# Mutating a nanobody against CinA

The target is damage-inducible protein CinA from Alphaproteobacteria, possibly a single domain of it.

Target sequence: MYPDDIMALATNVLKKARDGKHLIAVAESCTGGLVSGALTAIDGSSAVFDCGFTTYSYKAKSSLLGVPQGMLVEHGAVSEQVALLMAEGALSASNADIAVAITGIAGPGGGTDEKPVGLVCFAVARIGFKTKTKECLFENTGRDSIRMESVKQALSMLESSL

Starting nanobody, numbered sequentially along the chain: EVQLQASGGGLVQPGGSLRLSCAASGITRPNYDMSWYRQAPGKQREVVATITVTLRTEYQDSVEGRFTISRDMAKNTVYLQMNSLKPEDTAVYFCNAKHLRLGPLEYWGQGTQVTVSS

Co-folded model of the target and the binder:
């Protein structure tokens, strides 16, 4: 289902979460549940995976994750600021103590000159630590490719934070 | 049972500094956002500063740049460093803990008086 490198990352994430007794939540937009899918594809994930939010619309980001409407208007959904708020919202809305958020433009449409296809923003929020954000611009080799690069990046950030 | 004990208040001259501390006991997990509130005589209690479980801070406009909120997650203690104090900062200061999840479980400490006067 997933490439071997993604499965290896997911395995490491679950192992670290198990060892540290952490619960993980995921807040996804452009990846559509693929990060949650990678984590739950591994046996025993129920011990450390709390929940996933797939918040595609502005309203869903606001109502489910508490992202202020003004921040969505000011920065756009694809921004480090919104990714941060999505990750922190996932912490507030779940039992997790670590959450990763992904928001971006997987294409083929939806890009602009300022925010092109392949632009994806990430955040990892962990209780007791400052939320880290990252912006990536992936090569536009297709919607599936951008989404899979985003899964890999999100899992890498989780691994580094655990 | 969560209990909050605030300390560090006192009398200080304008331009001086004070550091407030609020120790929380009865917390088994560090999943509370922490805030300082203040209430001047005849006024409503107002939020002064907040620090979240992810160490994000927010300040009332009138204190930004002068006050710094911080927390020690291991000691379940929040601090308010107050610099460049003005007479209008005179108030009883309260610490507050609000549970991260499910309904507003909220706890208040006893106040500590801060008086800024010559």

Binding was never measured, and every structure and outcome here came from computational prediction.

## Candidate 1

Y32F in CDR1, with L100R, G103E and L105R in CDR3, gave a predicted gain. Only position 100 made steady contact: leucine had rested against target L91, S92 and I127, whereas arginine kept just S92. The contacts did not explain the improvement, and no single mutation could be credited. All four were carried forward as the parent sequence.

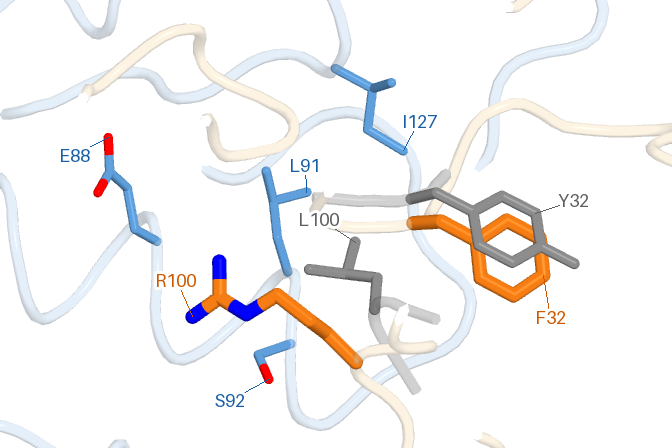
L100R and Y32F near target E88, L91, S92 and I127, with old side chains gray, new ones orange and target residues blue. Only one of the repeated predictions is pictured each time, with dashes for its possible hydrogen bonds; the description keeps to bonds found in a majority of the models.

## Candidate 2

D33A in CDR1, V53I and T54S in CDR2, and R100I in CDR3 produced a large predicted loss. The pose shifted. Nanobody residue 53 moved from target I127 to L91, and S54 hydrogen-bonded to the backbone of target R126, giving up threonine's bond to E88. I100 still met target S92, and position 33 stayed out of contact. The CDR2 rearrangement may have been costly, and the parent sequence was retained.

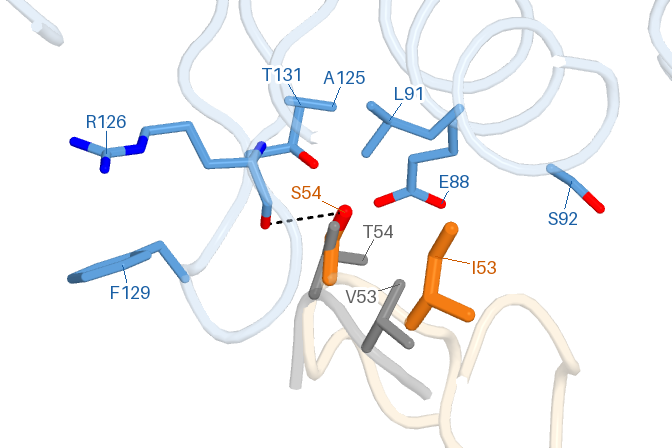
T54S and V53I near target E88, L91, S92 and R126.

## Candidate 3

Two CDR1 mutations, R29P and N31A, brought a predicted gain. R29 had hydrogen-bonded to the backbone of target N95, and N31 had grazed target I127, but neither replacement made lasting contact. Nanobody R100 now lay against N95, so the benefit may have been indirect, with CDR1 leaving more room for CDR3. This became the parent sequence.

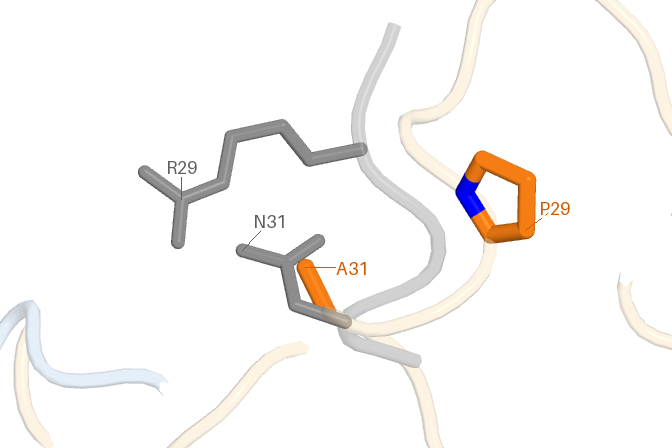
R29P and N31A, with the old binder overlaid on the new pose and no target residue near enough to draw.

## Candidate 4

A large predicted loss followed P30I in CDR1, V53I in CDR2, and R100S and L102Y in CDR3. In the parent sequence, R100 hydrogen-bonded to the backbone of target L91, S94 and A96, where a helix runs into a loop. L102 formed a backbone hydrogen bond with target S92 and lay along A93, S94 and N95.

S100 and Y102 kept only glancing contacts, and neighbouring R101 lost its bonds to S92. I30 leaned more firmly on target I127 and I53 preserved valine's contacts, so the weakened CDR3 grip was the likelier cause. Nothing was kept.

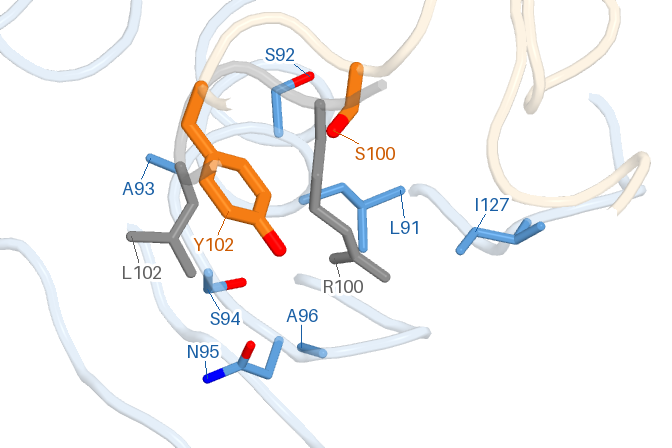
R100S and L102Y beside target L91 through A96.

## Candidate 5

P29R and D33E, both in CDR1, yielded a predicted gain. The restored R29 only brushed target N95, and E33, like the aspartate before it, made no steady contact. However, nanobody F32 now sat against target L91 and S92, while L55 lost target F129. An aromatic ring covering a helix leucine plausibly helped, though which mutation brought that about was unclear. Both entered the parent sequence.

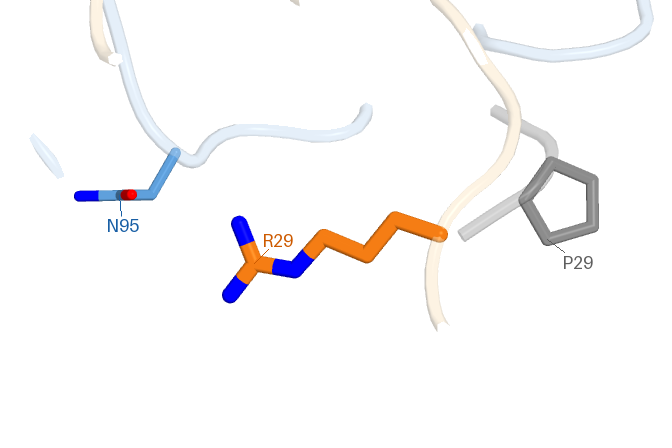
P29R near target N95, with the old binder overlaid on the new pose.

## Candidate 6

The CDR3 pair R100I and L102Q came out as a predicted loss. Isoleucine has no side-chain hydrogen-bond donor, and it merely skimmed target L91 and S92. Q102 gave up leucine's hold on target S92 through N95, and nanobody F32 left the helix. R101 picked up bonds to the backbone of target L91 and S94, apparently too little compensation. The parent sequence stayed.

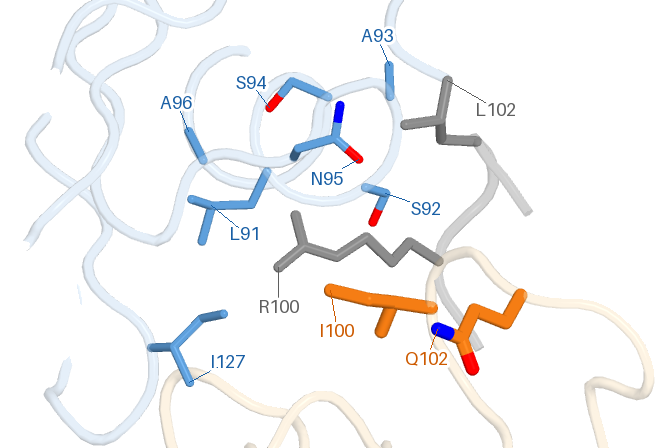
R100I and L102Q beside target L91 through A96.

## Candidate 7

With V53I in CDR2 and R101H in CDR3, the predicted loss was large. R101 had reached the backbone of target S63 with its side chain while its own backbone bonded to target S92. The shorter histidine only rested against target A93. I53 again moved from target I127 to L91, and nanobody F32 and R100 lost contacts with L91. Either mutation could have unsettled this shared patch, and neither was kept.

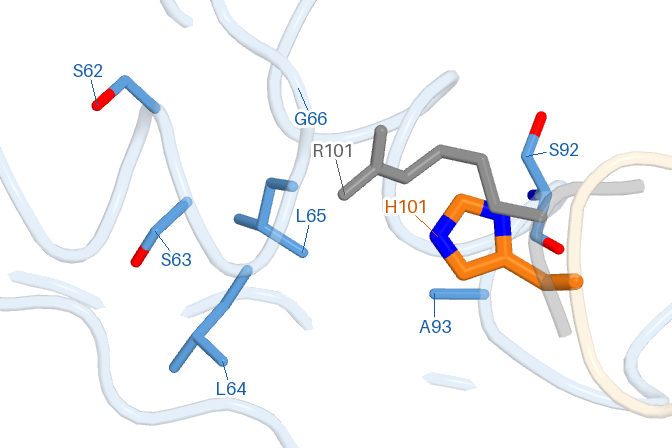
R101H near target S63, G66, S92 and A93.

## Candidate 8

R100I and P104A in CDR3 led to a predicted loss. Position 104 had no steady contact either way. I100 lightly touched target L91, S92 and I127 without replacing arginine's hydrogen bonds, and nanobody F32 again disengaged. This suggested that position 100 was more useful as a donor to backbone carbonyls than as a hydrophobic contact, although removing proline could also have loosened the loop. Both were discarded.

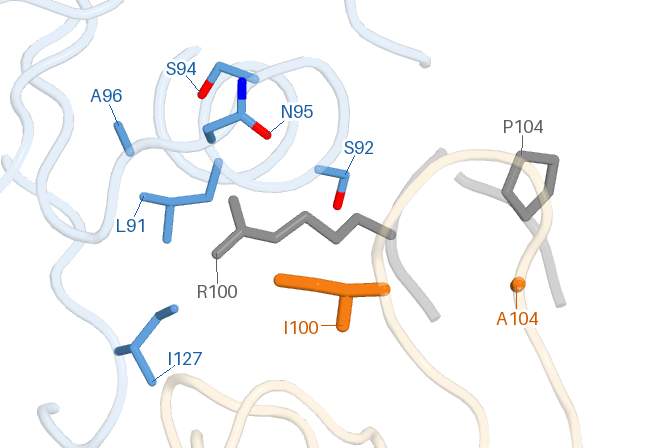
R100I and P104A, with target L91, S92, S94, N95, A96 and I127.

## Candidate 9

Combining F32Y in CDR1, R56Y in CDR2, and R100N and L102S in CDR3 caused a large predicted loss. Y56 forfeited the salt bridge to target E88, and Y32 kept target S92 but not L91. N100 and S102 only grazed the helix end. Asparagine can donate hydrogen bonds, but probably lacked arginine's reach. New bonds from nanobody R29 to the target backbone did not rescue the candidate, which was dropped.

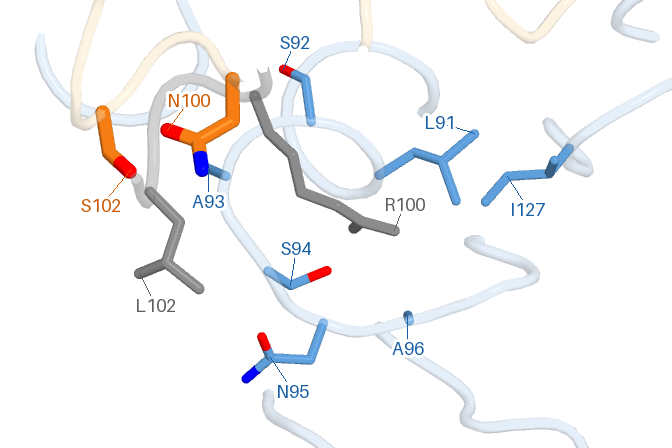
R100N and L102S beside target L91 through A96.

## Candidate 10

R29K in CDR1, T54S and R56S in CDR2, and L102I in CDR3 amounted to a large predicted loss. K29 gained hydrogen bonds to the backbone of target L91 and S94. S54 kept the hydrogen bond to target E88 but not threonine's snug fit against it, and S56 lost the salt bridge. I102 fell out of contact, hinting that leucine's shape mattered as well as its hydrophobicity. The parent sequence stood.

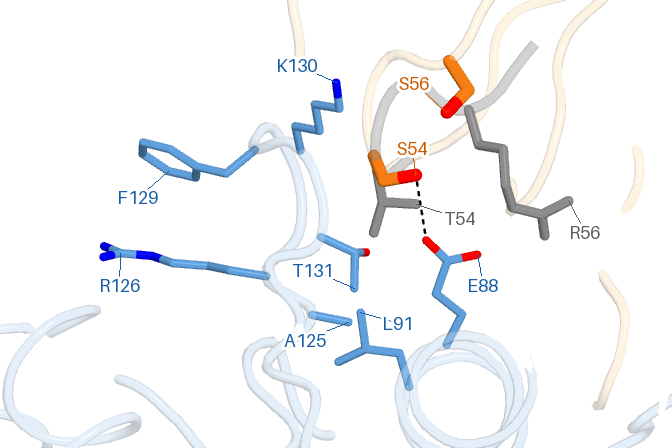
T54S and R56S near target E88, L91, R126 and T131.

## Candidate 11

The prediction for F32Y in CDR1, R56H in CDR2, and R100F and L102R in CDR3 was a large loss. Y32 and H56 both lost touch with the target. F100 covered target L91 and S92 and bonded to S92 through its backbone, but could not supply arginine's side-chain bonds. R102 made only faint contact, and nanobody R101 lost its bonds to target S63 and S92. With so much disrupted, no one cause stood out, and the set was rejected.

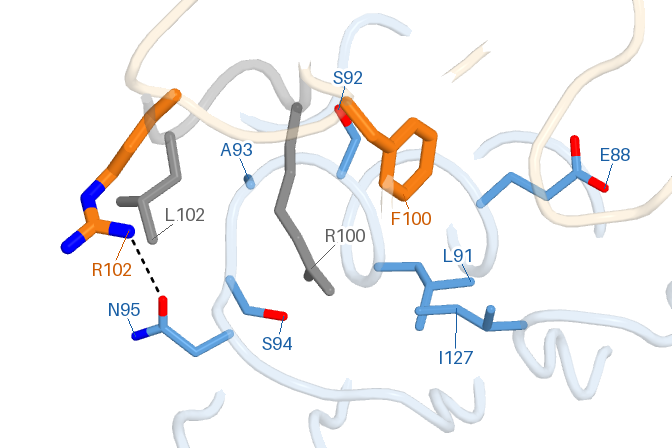
R100F and L102R near target E88, L91 through N95, and I127.

## Candidate 12

R56L in CDR2 and L102Q in CDR3 resulted in a large predicted loss. Uncharged L56 only brushed target E88, and Q102 again detached from the stretch between target S92 and N95. Nanobody F32, R100 and R101 also shed contacts. Weakening the CDR2 and CDR3 anchors together probably explained the size of the loss. Neither mutation was adopted.

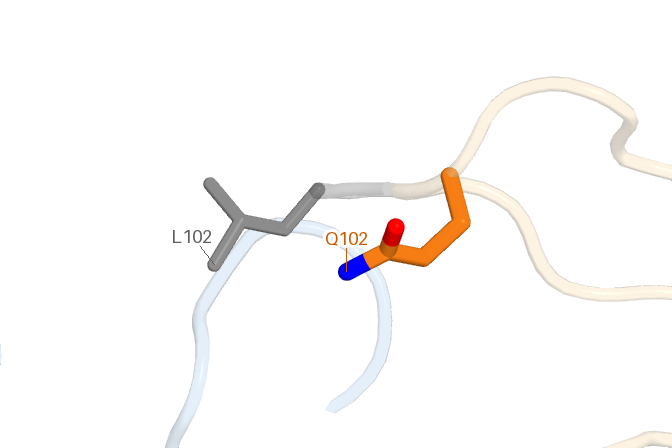
L102Q, with the old binder overlaid on the new pose and no target residue near enough to draw.

## Candidate 13

E33S in CDR1 plus L102F in CDR3 registered a predicted loss. Position 33 remained out of contact. F102 still lay against target A93 and S94 but lost N95 and the backbone bond to S92, and nanobody R100 also left N95. The ring seemed an imperfect substitute for leucine, though an indirect effect of E33S could not be excluded. The parent sequence was unchanged.

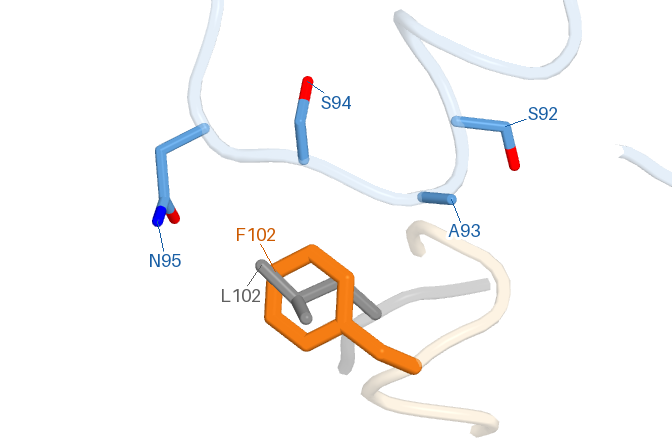
L102F beside target S92, A93, S94 and N95.

## Candidate 14

L55M and R56Q in CDR2, together with R101Y and L102V in CDR3, gave a large predicted loss. M55 added target F129 to the existing G128 contact, but neutral Q56 lost the salt bridge to target E88. Y101 rested on target G66 and S92 without arginine's hydrogen bonds, and the smaller V102 held only target A93. The added nonpolar contact apparently could not offset the missing polar ones, and none of these was kept.

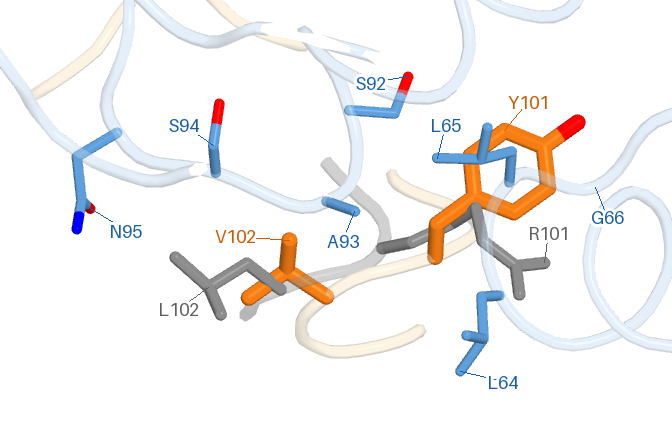
R101Y and L102V near target L64 through G66 and S92 through N95.

## Candidate 15

A large predicted loss came from R29K in CDR1, V53L and L55P in CDR2, and R100S in CDR3. K29 and L53 largely reproduced the old contacts, while P55 only skimmed target G128 and F129. S100 lost arginine's backbone partners, and the unmutated L102 lost its bond to target S92 and its contact with N95. That suggested R100 helped seat its neighbours, although proline may also have distorted CDR2. The candidate was set aside.

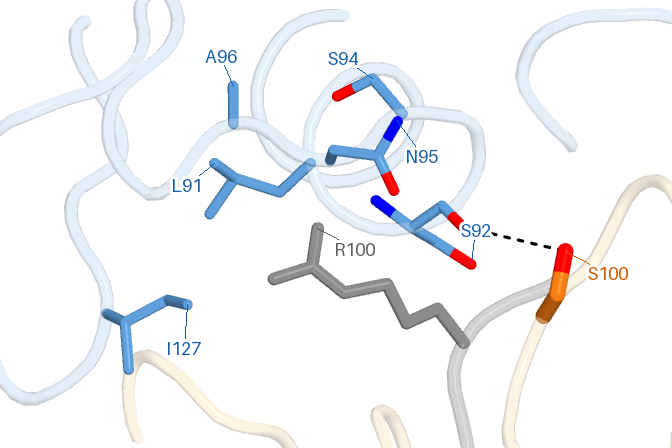
R100S near target L91, S92, S94, N95 and A96.

## Candidate 16

For L55D in CDR2 and L102R in CDR3, the outcome was a large predicted loss. The leucines had lain against target G128 and target A93 through N95, respectively. The mutant could not be placed reliably on the target, so its contacts were unknown. Putting charges at two nonpolar contact points was a plausible cause. The parent sequence remained.

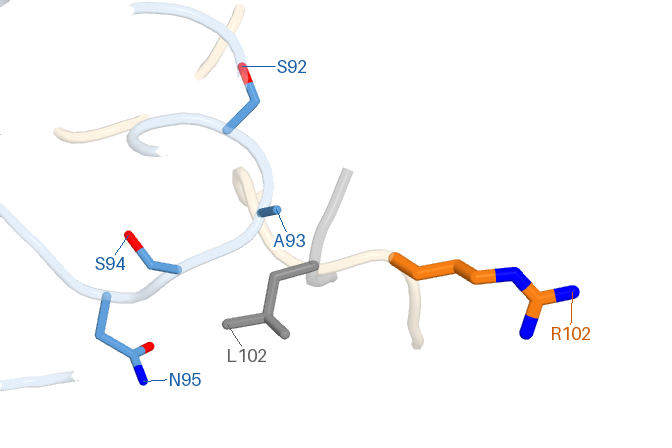
L102R with target S92, A93, S94 and N95.

## Candidate 17

T54V and R56Y, both in CDR2, showed a predicted loss. Valine, close to threonine in shape but lacking its hydroxyl, stayed against target E88 without hydrogen-bonding to it. Y56 lost the salt bridge and made no steady contact. The glutamate was thus deprived of its polar partners, the likely reason for the decline. Both mutations were dropped.

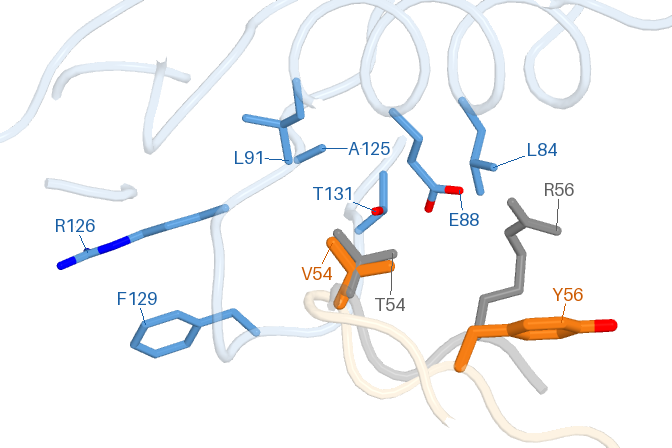
T54V and R56Y near target L84, E88, L91 and T131.

## Candidate 18

T54I and L55I in CDR2 ended in a large predicted loss. I54 touched target E88 but could not hydrogen-bond to it, and residue 55 moved from target G128 to K130. Adjacent isoleucines, bulky close to the backbone, may have fitted poorly against this target loop. Neither was carried forward.

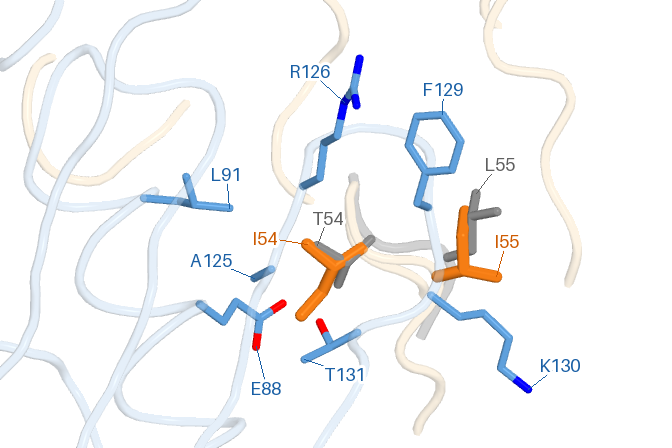
T54I and L55I near target E88, F129, K130 and T131.

## What the predictions favor

Candidate 5 was the best overall, with a large predicted gain over the start and a confidently modelled interface. It carried N31A, Y32F, D33E, L100R, G103E and L105R.

Final sequence: EVQLQASGGGLVQPGGSLRLSCAASGITRPAFEMSWYRQAPGKQREVVATITVTLRTEYQDSVEGRFTISRDMAKNTVYLQMNSLKPEDTAVYFCNAKHRRLEPREYWGQGTQVTVSS

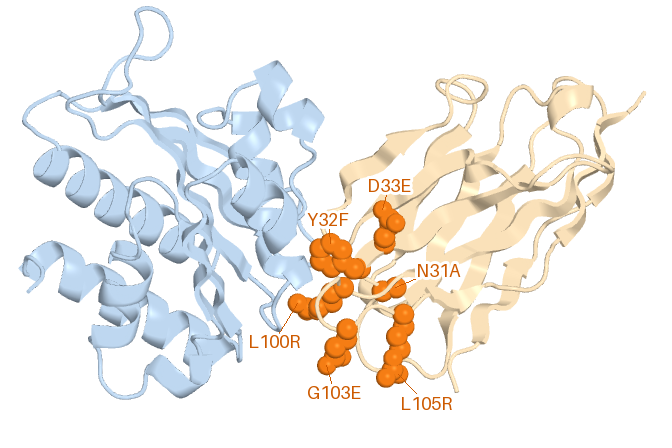
The whole final complex, with the target pale blue, the nanobody pale orange and side chains that differ from the start as orange spheres.

At the target's helix end, L91 through A96, the predictions favored long hydrogen-bond donors flanked by nonpolar side chains. Nanobody R100 bonded to the backbone of target L91, S94 and A96, and R101 linked target S63 and S92. Nanobody L102 lay along target A93 through N95 with a backbone bond to S92, while F32 covered L91 and S92.

At target E88, they favored a hydroxyl and a positive charge, supplied by nanobody T54 and R56. The target loop at I127 and G128 suited moderate nonpolar side chains: nanobody V53, which also made a backbone bond to G128, along with L55 and framework M73.

The predictions argued against shortening or neutralising nanobody R56, R100 or R101, removing the T54 hydroxyl, enlarging V53, or replacing L55 or L102, even with similar residues. Because mutations always came in groups, these preferences remain inferences, best supported where the same contact was lost repeatedly.